Researcher: The target is the epsilon subunit of bacterial F0F1 ATP synthase: MSHAKAANLHLTFSTPAGSVFDDRVEAVFCKALDGHMALYKGHAPLLSVLSKGLLRLMLPGKDEPVIYETHEGILSVRPHKVKIFSTHAVLFDEDTVTDPHPSTYVW

The starting binder is a nanobody, numbered sequentially along its chain: QVQLQESGGGLVQAGGSLRLSCAASGGIDDRYVMAWFRQAPGKAREFAAGILLKFGFTDYEDSVKGRFTISRDNAKNTMYLQMNSLKPEDTAVYYCAAVLLSGSIRLLDEGSYAYWGKGTQVTVSS

What does the site look like?

Modeller: Target strands present hydrophobic L47, V49, I74 and F85, bordered by charged D34, E72 and R78. The nanobody's CDR2 loop covers I74 and F85, while CDR3 runs along L47 to V49, making backbone hydrogen bonds. All structures and outcomes here are computed, not measured.

Researcher: The first step swaps S to R at position 102 and L to Y at position 107, both in CDR3. S102 grazes target L33, and L107 rests on target L47.

Modeller: Predicted binding is much stronger, making this the incumbent, the design to beat. Y107 touches target L46 and L47 and hydrogen-bonds to R78, while R102 only brushes the surface. Tyrosine's ring and hydroxyl plausibly suit this partly polar edge, though neither swap is isolated.

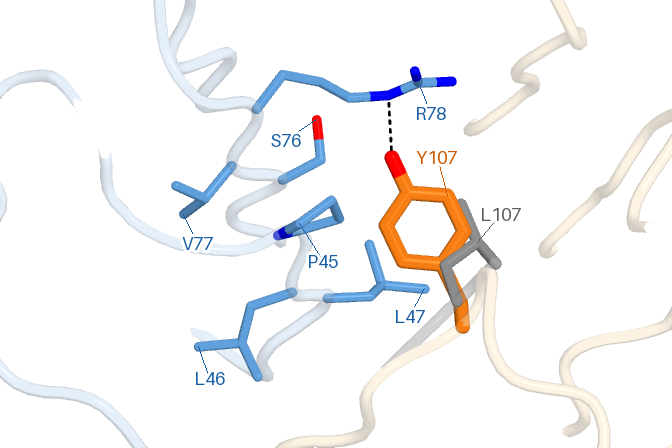
L to Y at position 107, old side chain gray and new orange, with target residues including L46, L47 and R78 in blue. The close-ups each come from a single predicted structure, whose polar contacts are dashed; the text goes by what most predictions agree on, which may be fewer bonds.

Researcher: Next come D to Y at position 59 in CDR2 and R to Y at position 102. D59 forms a salt bridge with target R78; R102 skims target L33 and V49.

Modeller: The pair scores far below the incumbent. No reliable binding arrangement emerges, so contacts cannot explain the drop.

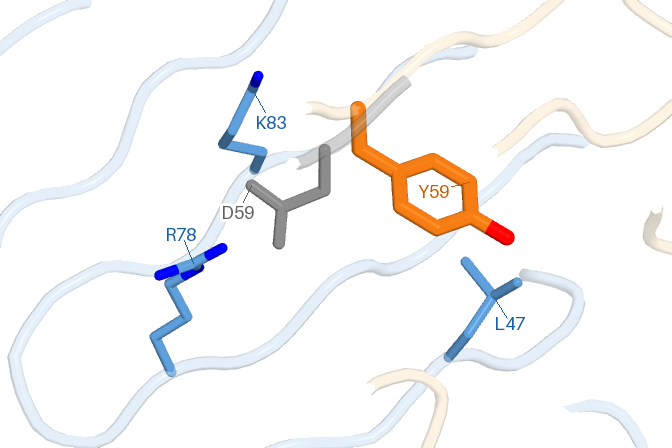
D to Y at position 59, near target L47, R78 and K83.

Researcher: What about G to F at position 103 with R to P at position 106? G103 shares a backbone hydrogen bond with target V49, and R106 grazes target P45 and L46.

Modeller: This is predicted to bind more tightly, and both swaps carry forward. F103 keeps the backbone bond and lies against target L33 and D34, although binder S104 loses its bonds to D34 and Y107 its bond to R78. The ring may bury more surface, or proline, still barely in contact, may stiffen the loop.

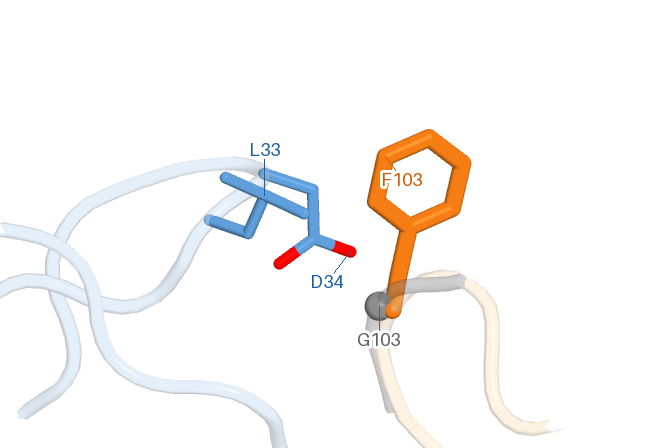
G to F at position 103, beside target L33 and D34.

Researcher: And L to V at position 52 alone? This CDR2 leucine sits against target I74.

Modeller: The calculation favors it, so V52 joins the incumbent. Valine touches both target L47 and I74, and binder F57 gains contact with I74, L75 and K83. The shorter side chain probably lets that neighboring ring settle closer.

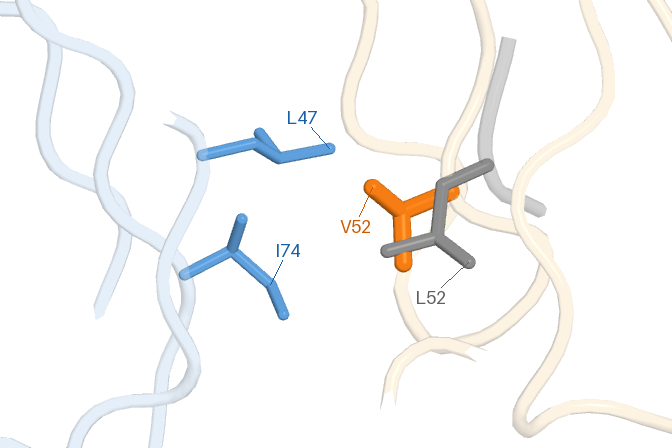
L to V at position 52, beside target L47 and I74.

Researcher: Consider F to I at position 57 with I to V at position 105. F57 spans target L47, I74 to S76 and K83 to F85. I105 meets target L47 through both side chain and backbone.

Modeller: Predicted binding is weaker. I57 reaches only target I74 and F85, and V105 keeps just the backbone bond. Both residues shrink, so either could cost hydrophobic coverage.

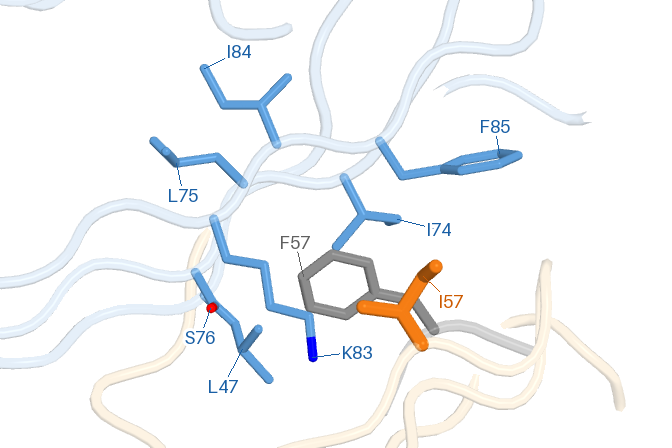
F to I at position 57, with target L47, I74, K83 and F85.

Researcher: How does F to G at position 55 fare? That CDR2 ring covers target E72, G73, I74, F85 and T87.

Modeller: It is predicted to be strongly deleterious. Glycine makes no lasting contact, and binder K54 loses its salt bridge to target E72. The ring seems to cover the patch and steady its neighbors too.

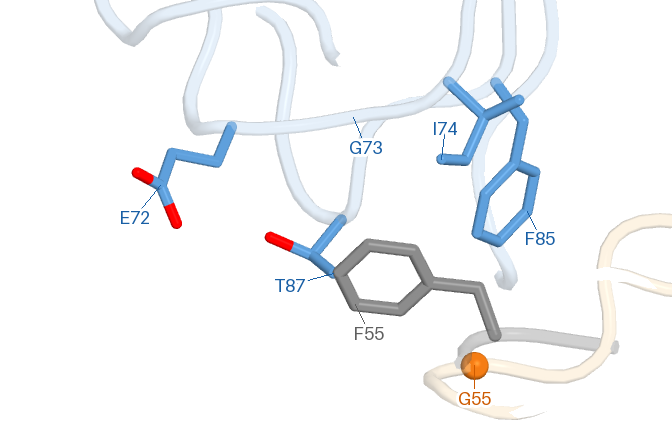
F to G at position 55, facing target E72, I74 and F85.

Researcher: Take F to Y at position 55 and F to W at position 57, the rings sharing target I74 and F85.

Modeller: The calculation disfavors the pair. Y55 keeps most contacts and hydrogen-bonds to target E72, while W57 misses L75 and I84. The bulkier indole may fit less well, or the hydroxyl may be costly to bury.

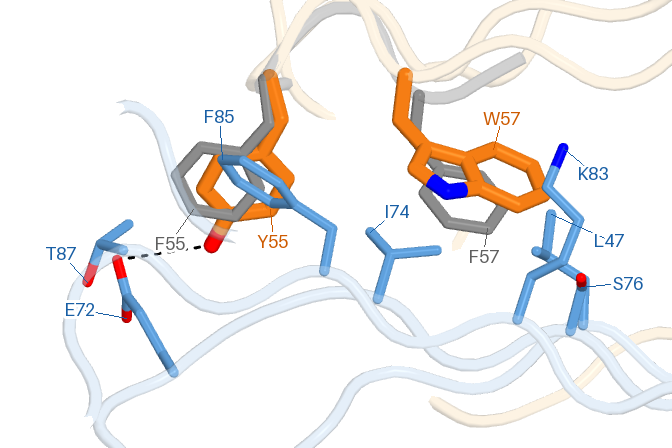
F to Y at position 55 and F to W at position 57, with target E72, I74 and F85.

Researcher: The next step has I to R at position 105 and L to S at position 108. I105 lies along target L47, and L108 against target P45 and R78.

Modeller: Predicted binding is much weaker, with no dependable placement of the nanobody. Making two hydrophobic contact residues polar is a plausible cause, but there are no contacts to confirm it.

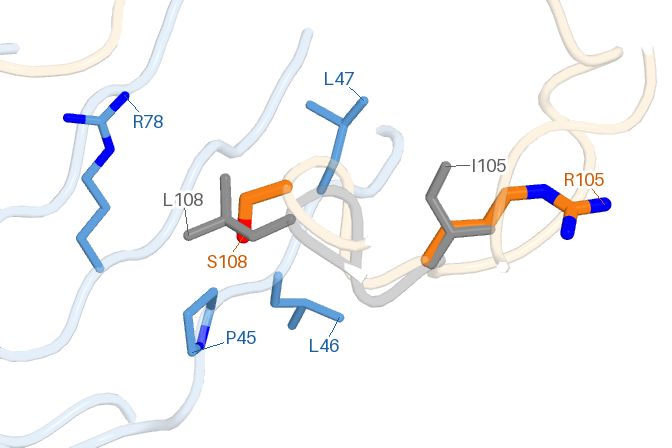
I to R at position 105 and L to S at position 108, near target P45, L47 and R78.

Researcher: What of F to I at position 55, where the ring reaches from target E72 across I74 and F85 to T87?

Modeller: It scores below the incumbent. Isoleucine holds only target I74 and F85, and binder K54's bridge to E72 goes. The penalty is smaller than with glycine, suggesting that a branched hydrophobe partly replaces the flat ring.

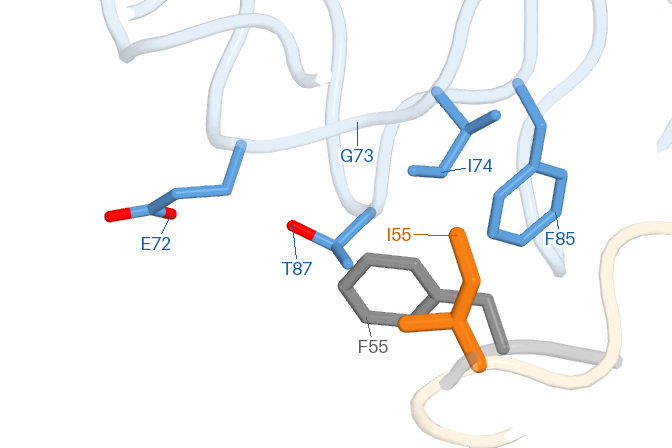
F to I at position 55, with target E72, I74, F85 and T87.

Researcher: Now R to H at position 102 and I to F at position 105. R102 brushes target L33 and V49; I105 touches and backbone-bonds to target L47.

Modeller: The pair is predicted to be neutral, so the incumbent stays. H102 remains peripheral, and F105 keeps both interactions with L47. Binder S104 regains bonds to target D34 while F103 loses its bond to V49, changes that may offset each other.

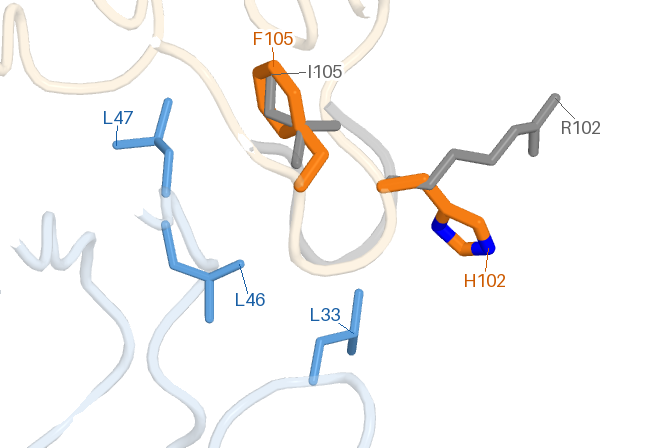
R to H at position 102 and I to F at position 105, near target L33, L46 and L47.

Researcher: Suppose we pair F to W at position 57 with D to Q at position 59. F57 bridges target L47, I74 and F85, and D59 pairs with target R78.

Modeller: That is predicted to bind far more weakly. W57 loses target L47, L75 and I84, and Q59 trades the salt bridge for a hydrogen bond to S76. Binder T58 also loses its backbone bond to target K83, so CDR2 may sit less snugly.

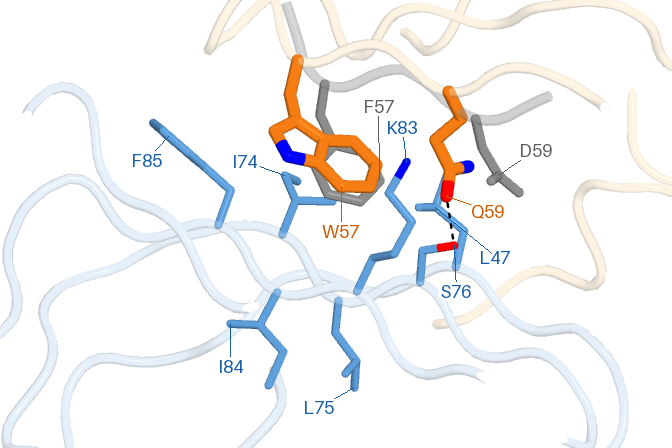
F to W at position 57, with target L47, I74, L75 and I84.

Researcher: And F to K at position 55, whose ring touches acidic target E72 as well as I74 and F85?

Modeller: The calculation strongly disfavors it. Lysine contacts only target F85 and T87 and forms no salt bridge with E72. A charged chain is probably poor cover for this largely hydrophobic patch.

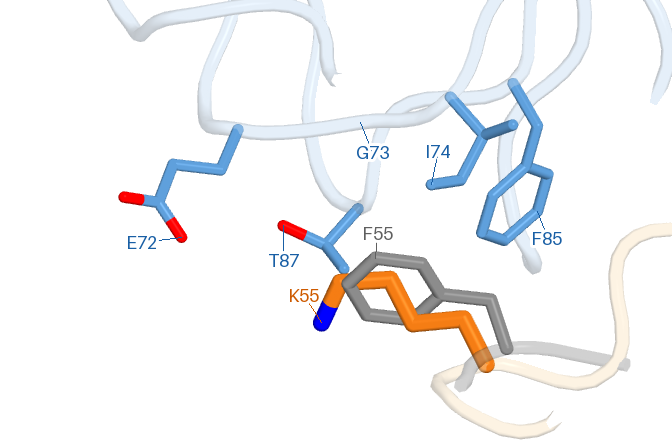
F to K at position 55, near target E72, F85 and T87.

Researcher: What happens with I to W at position 105 and P to L at position 106? I105 holds target L47, while P106 skims target P45 and L46.

Modeller: They score far below the incumbent. W105 merely grazes target L46, losing the backbone bond to L47, and L106 only brushes P45. Since phenylalanine appears tolerated at 105, tryptophan may be too large, or removing proline may loosen the loop.

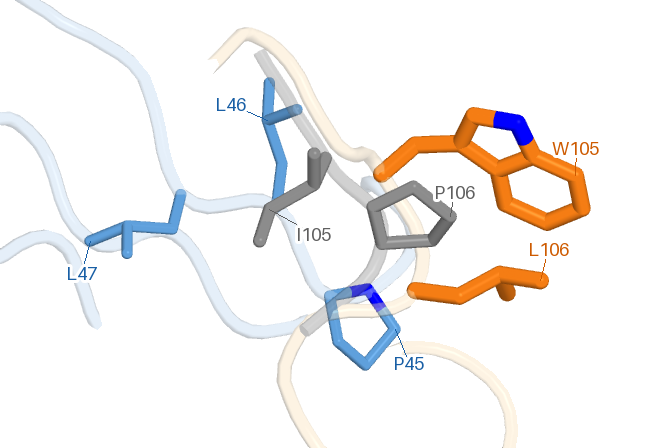
I to W at position 105 and P to L at position 106, near target P45, L46 and L47.

Researcher: Next is F to R at position 55 with F to L at position 103. F55 covers the target's I74 patch; F103 touches target L33 and D34 and backbone-bonds to V49.

Modeller: Predicted binding is considerably weaker. Like lysine, R55 reaches only target F85 and T87, and L103 retains only D34. Charge at 55 is a likely culprit, though L103 may contribute.

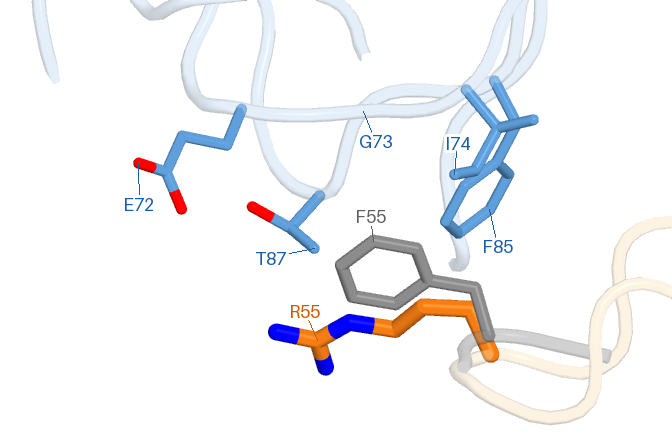
F to R at position 55, near target E72, F85 and T87.

Researcher: How about F to S at position 57 alone, where the ring stretches from target L47 over I74 to F85?

Modeller: The swap is predicted to be highly deleterious. Serine scarcely reaches target I74 and F85, and binder D62's bridge to target K81 disappears. A small polar side chain presumably leaves the hydrophobic center uncovered.

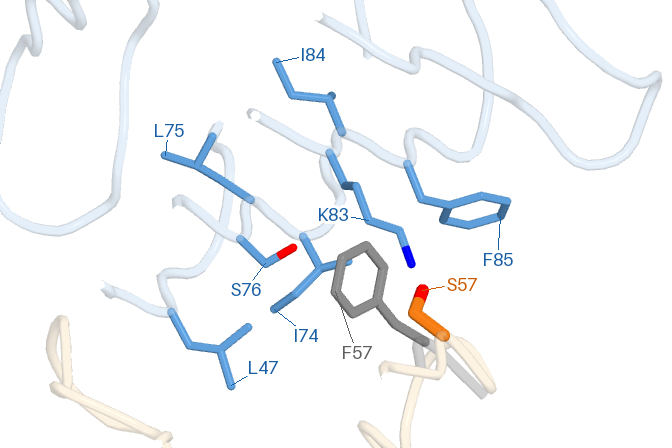
F to S at position 57, facing target L47, I74 and F85.

Researcher: Then D to N at position 59 and Y to F at position 107? In the incumbent, both bond to target R78, and Y107 also lies against P45 to L47 and S76.

Modeller: Predicted binding is essentially unchanged, and neither swap is kept. N59 hydrogen-bonds to target S76, while F107 keeps the ring contacts and leans on R78. Both polar links to R78 seem dispensable in this combination.

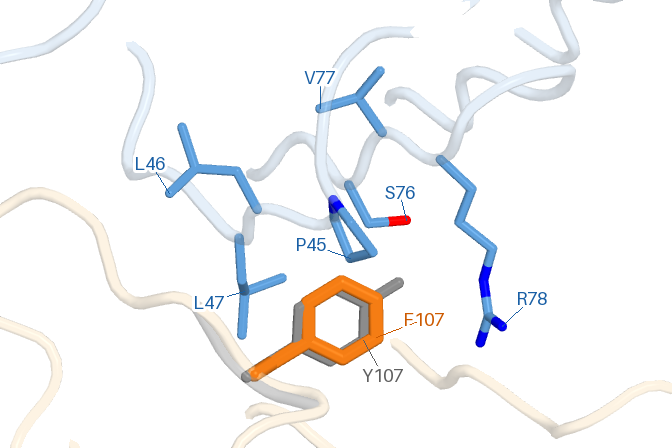
Y to F at position 107, with target P45, L46, L47, S76 and R78.

Researcher: Which design is best overall?

Modeller: The incumbent from step four, carrying V52, R102, F103, P106 and Y107. It scores far above the start, with a confidently modelled interface: QVQLQESGGGLVQAGGSLRLSCAASGGIDDRYVMAWFRQAPGKAREFAAGIVLKFGFTDYEDSVKGRFTISRDNAKNTMYLQMNSLKPEDTAVYYCAAVLLRFSIPYLDEGSYAYWGKGTQVTVSS

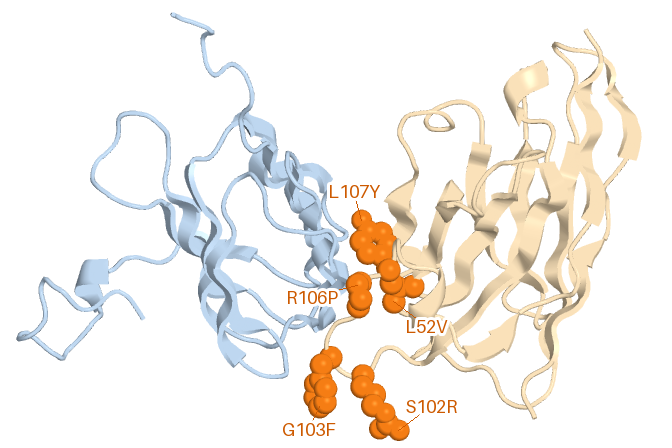
The final complex, target pale blue and binder pale orange, with side chains that differ from the start as orange spheres.

Researcher: So what does this target want?

Modeller: The predictions favor phenylalanines at binder positions 55 and 57 over target I74 and F85, with compact valine at 52. In CDR3, they favor backbone bonds to target L47 and V49, isoleucine or phenylalanine at 105, and rings at 103 and 107, though that evidence comes from paired swaps. Position 102 is peripheral, and aspartate or asparagine appears acceptable at 59.

They disfavor smaller or positively charged residues at 55 and serine at 57. With less certainty, they also argue against isoleucine at 57, tryptophan at 57 or 105, and making 105 and 108 polar together.